The binder covered a mostly helical, largely hydrophobic surface of a DNA-binding MarR family transcriptional regulator from Pseudonocardiaceae. The first helix of this 65-residue minibinder lay along aromatic and aliphatic side chains from both ends of the target chain, while the second reached a more charged patch. All structures and outcomes here came from computation, not experiment.

Target sequence: MYSVGDRFESADVFQLLLAFKRMRSRMQQGMAELGLAPGQEMLLGELWRHDGLSQRELVDRLGVEQSTVAKTVRRLEAGGFVRREPDARDGRVSRVLLADRGRDVRDAVERLWRKVDEEFGAGLDRGERERLVALLAKSFGR

Starting binder: MSKPSFAFILYAILAAIAARYLADYLENNGDDDDGDDDDDLIDELNFLNNQAKYFLRRIAEAAKQ

Folding the sequences together gives this model.
Amino acid sequence: MYSVGDRFESADVFQLLLAFKRMRSRMQQGMAELGLAPGQEMLLGELWRHDGLSQRELVDRLGVEQSTVAKTVRRLEAGGFVRREPDARDGRVSRVLLADRGRDVRDAVERLWRKVDEEFGAGLDRGERERLVALLAKSFGR
Amino acid sequence: MSKPSFAFILYAILAAIAARYLADYLENNGDDDDGDDDDDLIDELNFLNNQAKYFLRRIAEAAKQ
């Protein structure tokens, strides 16, 4: 009978969770410099792949609750990243489109990921990076 | 097209690991239902699960191209 609290303090799990916290913090800092709150980059990412998605389609692609999508869209709209239009074929459907700021920030977000990639891959050659990912995925079932 | 970067994949896996550990913590300590801290942890678990699910889906989609 083992407590999760005891395992949480083990050196191996603790180091993985510290690495995650550090990586997440770097991503959040970089996104904040771009005017993006946590989670907003994921929604913009779907629009960069396919502009004009409905809110229902965003729910399906992001796998989050409809209320979360609605709040995120409202905040992104207030920030100038997106805008909403009724669908030309069905006015009951609301489509979310990139606005100027949402289109303009794409390169900076991609640069942020490359910076994080370099930082968290430092000291590892390509084979070591691939092995690390493979070992973690095997352990987690992916 | 673009393949997921090392950081993208690492983040996805680490988020899933973190979510699993938080879920285990809540399951083993869920007998105390009275704290506002438990609600914050449940919200954090939901956020981590959503991030992990989304990122892993994106990785799987890239692998099918």

Each mutant was built on the baseline, the best design up to that point, and compared with it. Edits always refer to binder residues.

## Mutant 1: D24E

For D24E, the predicted outcome was essentially no change in affinity. In helix 1, the aspartate had grazed target V4, and the longer glutamate grazed target G5 instead. Neither acid had much of a foothold, and the baseline stayed.

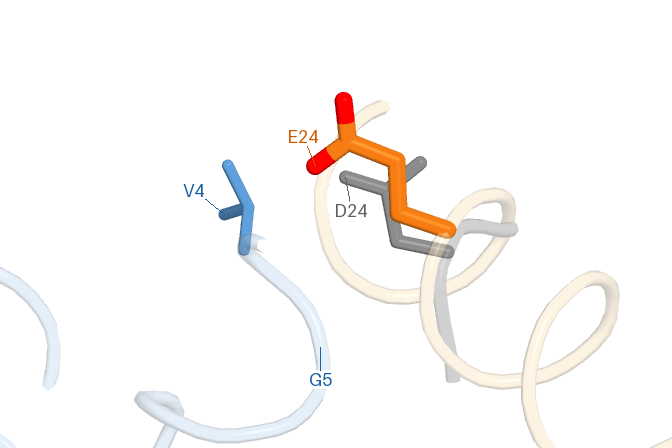
D24E beside target V4 and G5, with the old side chain gray, the new one orange and target residues blue. The close-ups each come from a single predicted structure, whose polar contacts are dashed; a bond that most other predictions lack is treated as absent in the text.

## Mutant 2: F6E

Computationally, the binder carrying F6E bound far less favorably than the baseline. Near the start of helix 1, F6 had nestled against target F120, G121, R129, L132 and V133, its backbone hydrogen-bonded to target D117. The mutant could not be placed reliably and was dropped. Putting a charge into this mostly oily pocket was probably costly.

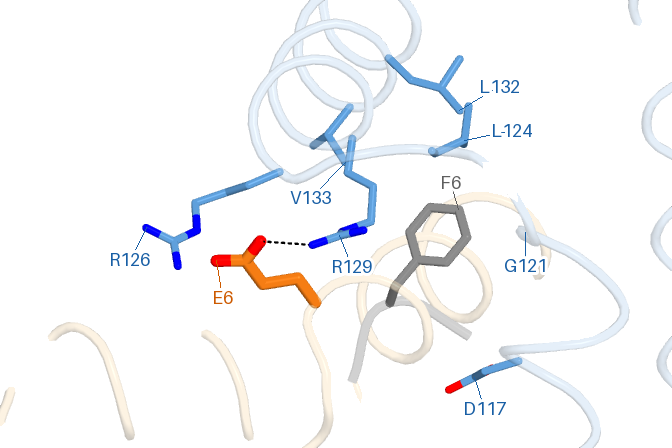
F6E with target D117, G121, R129, L132 and V133.

## Mutant 3: L10Q

L10Q made the binder a much weaker predicted partner for the target. One helical turn beyond F6, the leucine had rested on target M23. Glutamine left the binding mode uncertain, plausibly because its amide needed hydrogen-bond partners that a hydrophobic contact could not supply. The leucine was kept.

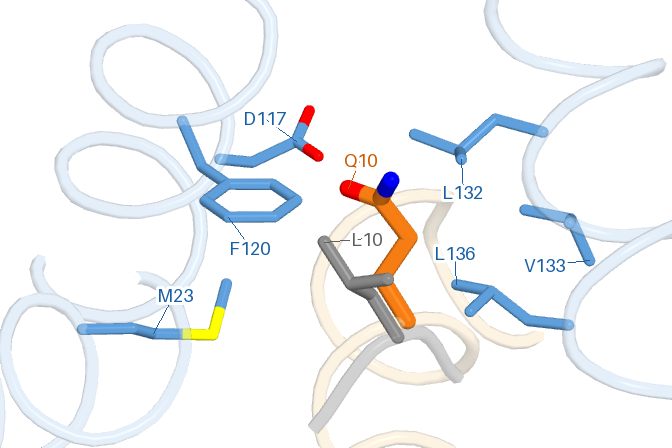
L10Q with target M23, F120, L132 and L136.

## Mutant 4: K3R+R20Y

The edits K3R+R20Y left modelled binding about the same. Loop residue K3 had sat near the like-charged target R126, whereas arginine made no lasting contact. In helix 1, R20 had leaned on target F140, and tyrosine leaned on target V4 instead. Binder I13 also lost target A137. Small gains and losses may have cancelled, and neither edit was adopted.

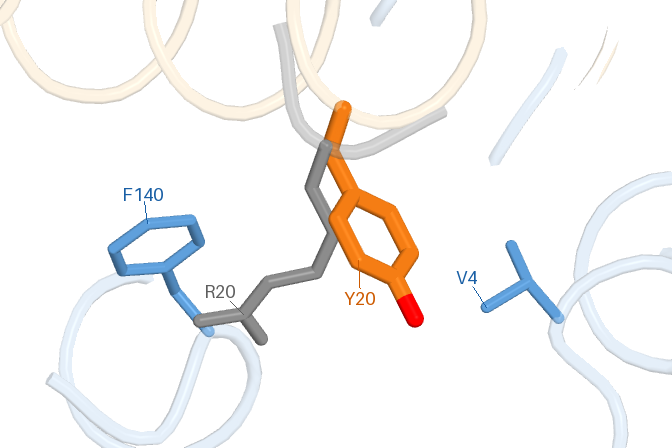
R20Y with target V4 and F140.

## Mutant 5: F6Y+Y11E

For F6Y+Y11E, the predicted outcome was a large loss of affinity. Besides altering the F6 anchor, this removed a helix 1 ring that had spanned target F20, M23, R24 and W113. No dependable complex emerged, and both edits were discarded. A crowded hydroxyl at position 6, a charge among hydrophobic groups at position 11, or both could have been responsible.

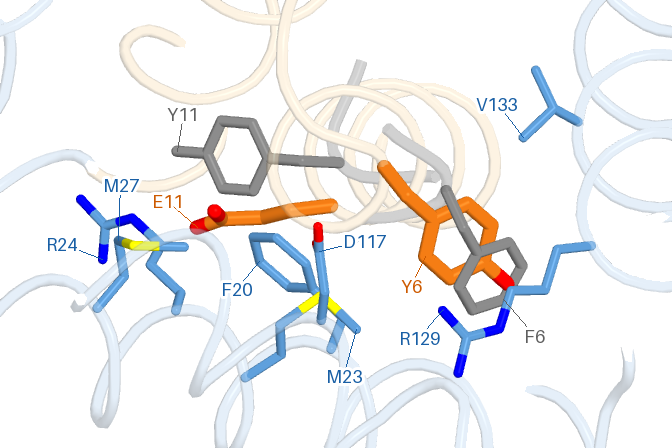
F6Y+Y11E with target F20, M23, R24, D117, R129 and V133.

## Mutant 6: I13Y

In the model, the binder carrying I13Y bound more favorably than the baseline. Midway along helix 1, isoleucine had touched target L136 and A137. Tyrosine kept both and reached target F140, suggesting that a longer, aromatic side chain covered this patch better. I13Y entered the baseline.

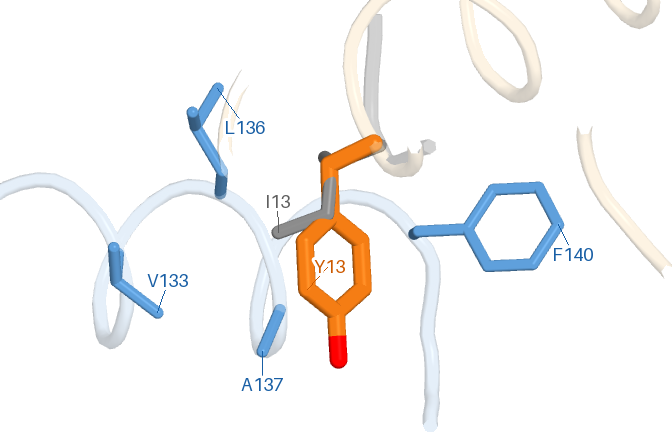
I13Y with target L136, A137 and F140.

## Mutant 7: Y13V+R57W

Y13V+R57W weakened the binder's predicted hold on the target. Of the tyrosine's partners, valine retained only target L136, and binder A16 lost target F140. In helix 2, R57 had hydrogen-bonded to the backbone of target D60 and R61; tryptophan lay against target E46 and R61 without those bonds. Either edit could have caused the decline, and neither was kept.

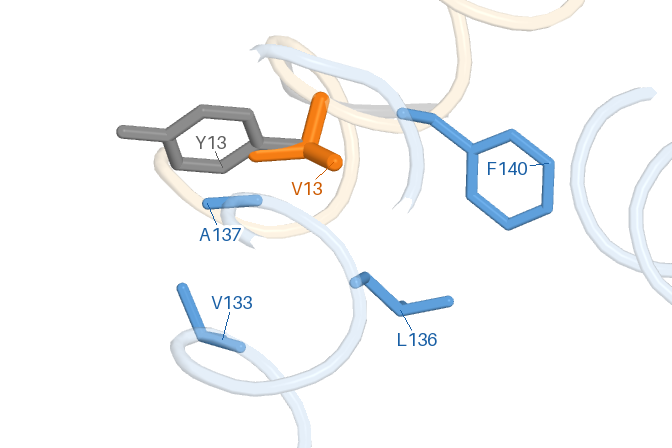
Y13V with target L136, A137 and F140.

## Mutant 8: I9L

The edit I9L brought no appreciable change in computed binding. Both isomers rested on target V133 from helix 1, although binder L14 gained a contact with target L136. The site seemed indifferent to this change in branching, and I9 remained.

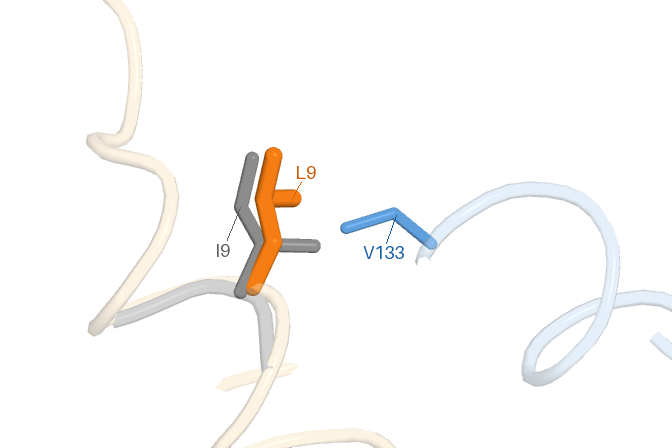
I9L beside target V133.

## Mutant 9: Y54F

For Y54F, the predicted outcome was a loss of affinity. This helix 2 ring still lay against target M42, E46 and L62, but its hydrogen bonds to target E46 and R49 disappeared, as did the bond from binder R57 to the target R61 backbone. The hydroxyl apparently helped secure the helix to this charged patch, so the tyrosine stayed.

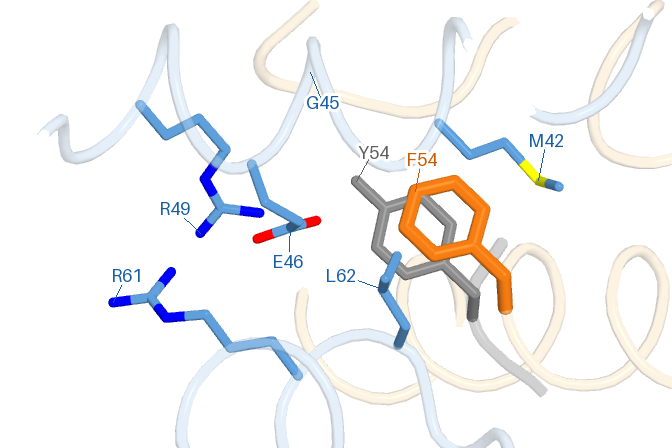
Y54F with target M42, E46, R49, R61 and L62.

## Mutant 10: R20E+N50F

Computationally, the binder carrying R20E+N50F outperformed the baseline. R20, which in this baseline touched and hydrogen-bonded to target Y2, became a glutamate that met target V4 and formed a salt bridge with target R7. In helix 2, N50 had touched only target V64, while phenylalanine also covered target M42 and L62. Binder F47 picked up target G39. Charge pairing and added hydrophobic burial were both plausible causes, and the edits were carried forward together.

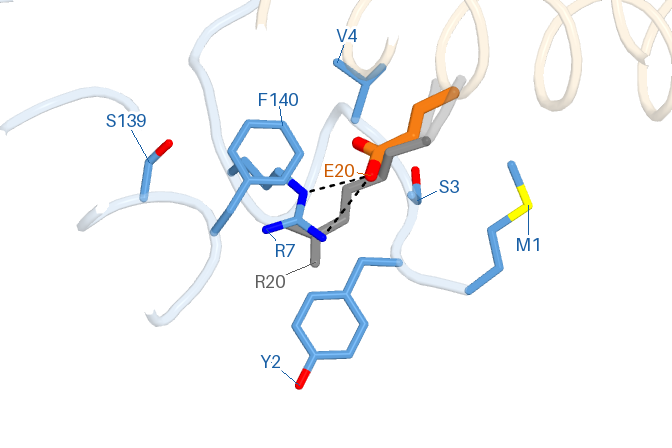
R20E with target Y2, V4 and R7.

## Mutant 11: Y13F

Y13F made the binder a weaker predicted partner. Phenylalanine touched target L136, A137 and F140 just as tyrosine had, so the contacts did not explain the loss. The comparison suggested that the hydroxyl mattered along with the ring, and Y13 was retained.

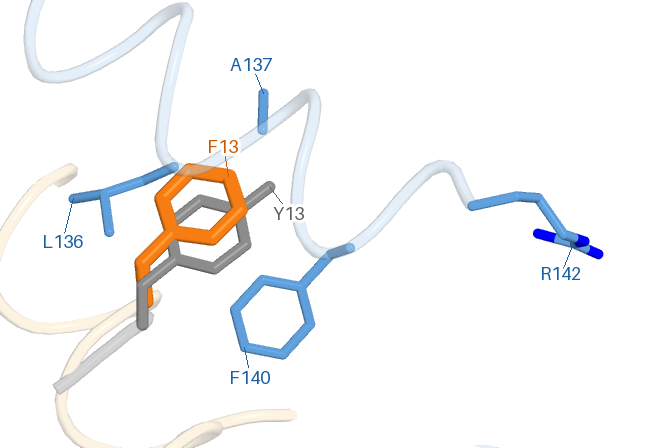
Y13F with target L136, A137, F140 and R142.

## Mutant 12: L10F+L14I

With L10F+L14I, modelled binding declined sharply. On adjacent turns of helix 1, L10 had met target M23, and L14 had met target L16, A19 and F20. The mutant had no trustworthy placement and was set aside. Both replacements were hydrophobic, so shape was the likelier problem, whether the bulkier ring, the β-branched isoleucine or both.

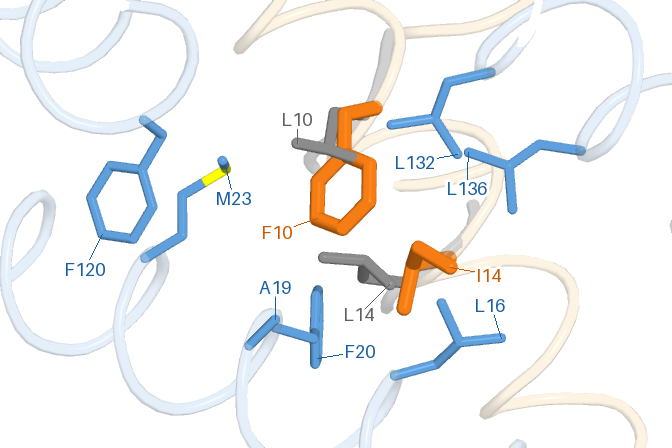
L10F+L14I with target L16, A19, F20 and M23.

## Mutant 13: Y54Q

For Y54Q, the predicted outcome was a steep loss of affinity. Glutamine held none of the tyrosine's contacts with target M42, E46, R49 and L62, and the binder shifted. Binder I17 lost target F140, and binder F50 lost target M42 and V64. New contacts, including a salt bridge from binder D40 to target R75, did not compensate. Together with Y54F, this implied that the site needed both ring and hydroxyl, and Y54 stayed.

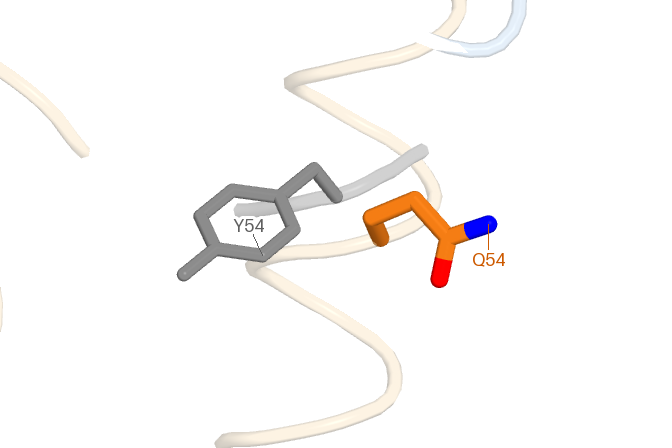
Y54Q, with the old binder laid onto the new pose and no target residue near enough to draw.

## Mutant 14: I17Y

In the model, the binder carrying I17Y bound less favorably than the baseline. From helix 1, isoleucine had tucked against target F8, L16 and F140. Tyrosine hydrogen-bonded to target S139 and the F140 backbone but gave up target F8 and L16. The polar bonds seemingly did not repay the lost hydrophobic fit, and the edit was rejected.

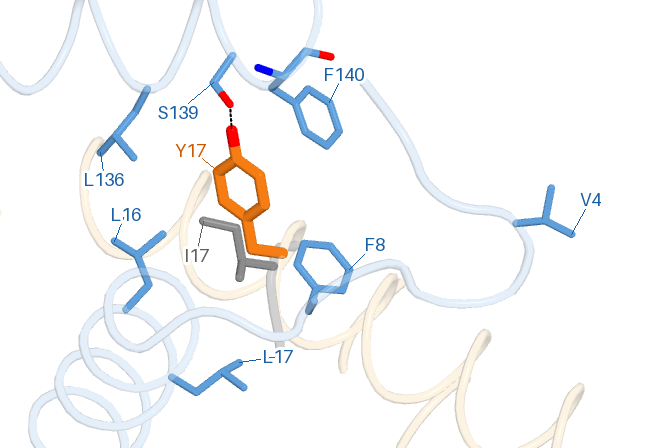
I17Y with target F8, L16, S139 and F140.

## Mutant 15: F8Y+E44D

F8Y+E44D left the binder's predicted grip neither clearly stronger nor weaker. Either ring at position 8 in helix 1 rested on target W113. In helix 2, the shorter aspartate lost the salt bridge that E44 had made with target R24, hinting that this bridge was dispensable, unless the other edit offset its loss. The baseline was unchanged.

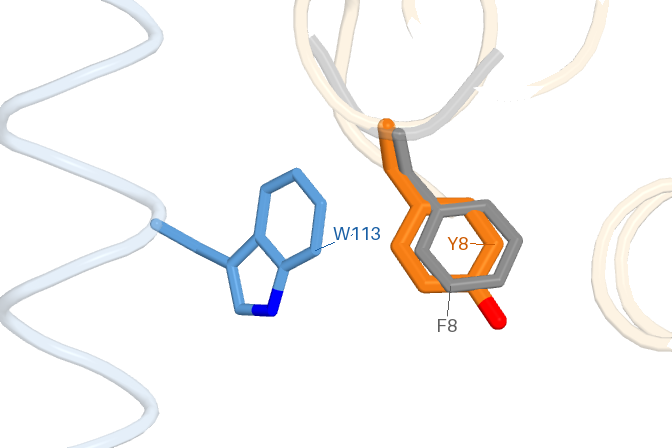
F8Y beside target W113.

## Mutant 16: A7G+A15S

The helix 1 edits A7G+A15S improved computed binding. Glycine gave up the alanine's packing against target W113, V116 and D117 but kept the backbone hydrogen bond to D117. Serine only brushed target F20, where A15 had rested. Target D117 also gained a hydrogen bond from binder S5 and lost one from the binder F6 backbone. The start of the helix may have settled more comfortably, though neither edit was tested alone. Both joined the baseline.

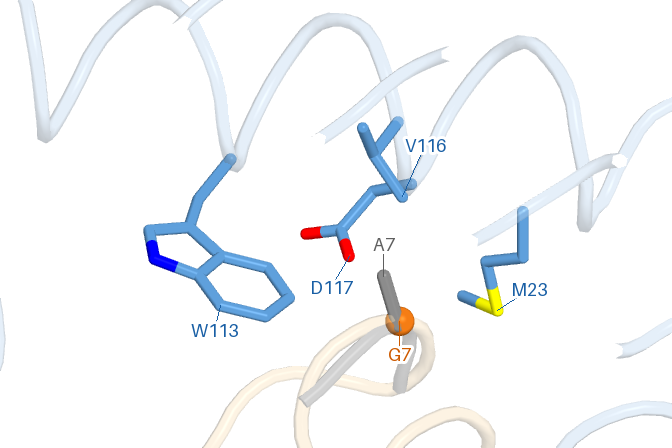
A7G with target W113, V116 and D117.

## Mutant 17: F55M

For F55M, the predicted outcome was a gain of affinity. In helix 2, phenylalanine had touched target M42 and W113, while methionine touched only W113. The contacts offered no clear reason for the gain, though a flexible side chain may have fitted more easily than a rigid ring. The edit was kept.

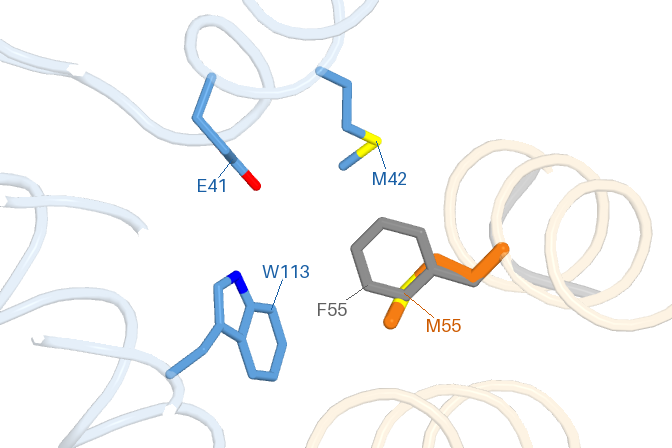
F55M with target E41, M42 and W113.

## The final design

The best design carried A7G+I13Y+A15S+R20E+N50F+F55M. Its predicted binding was far better than that of the starting binder, and its interface was modelled with confidence.

Final binder: MSKPSFGFILYAYLSAIAAEYLADYLENNGDDDDGDDDDDLIDELNFLNFQAKYMLRRIAEAAKQ

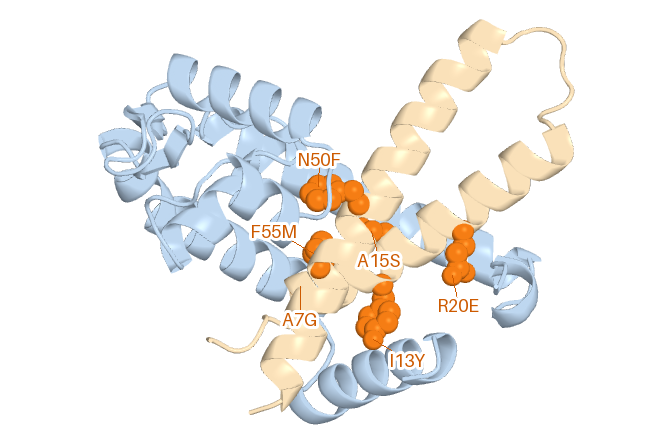
The final complex, with the target pale blue, the binder pale orange and side chains that differ from the start as orange spheres.

## What the target wanted

The predictions favored a closely fitted hydrophobic face on binder helix 1: F6 against target L132 and V133, L10 on target M23, Y11 and L14 around target F20, and aliphatic I17 against target F8, L16 and F140. Position 13 did best as tyrosine, across target L136, A137 and F140, while position 9 accepted isoleucine or leucine.

On binder helix 2, they favored tyrosine at 54, with its ring on target M42 and L62 and its hydroxyl bonded to target E46, and methionine over phenylalanine at 55, beside target W113. Two further gains were supported only as pairs: binder E20 facing target R7 together with binder F50 over target M42, L62 and V64, and binder G7 with S15.

The predictions argued against a charge at binder position 6, a polar amide at 10 or 54, tyrosine at 17, and removing the hydroxyl at 13 or 54. The paired edits F6Y+Y11E, L10F+L14I and Y13V+R57W were also best avoided.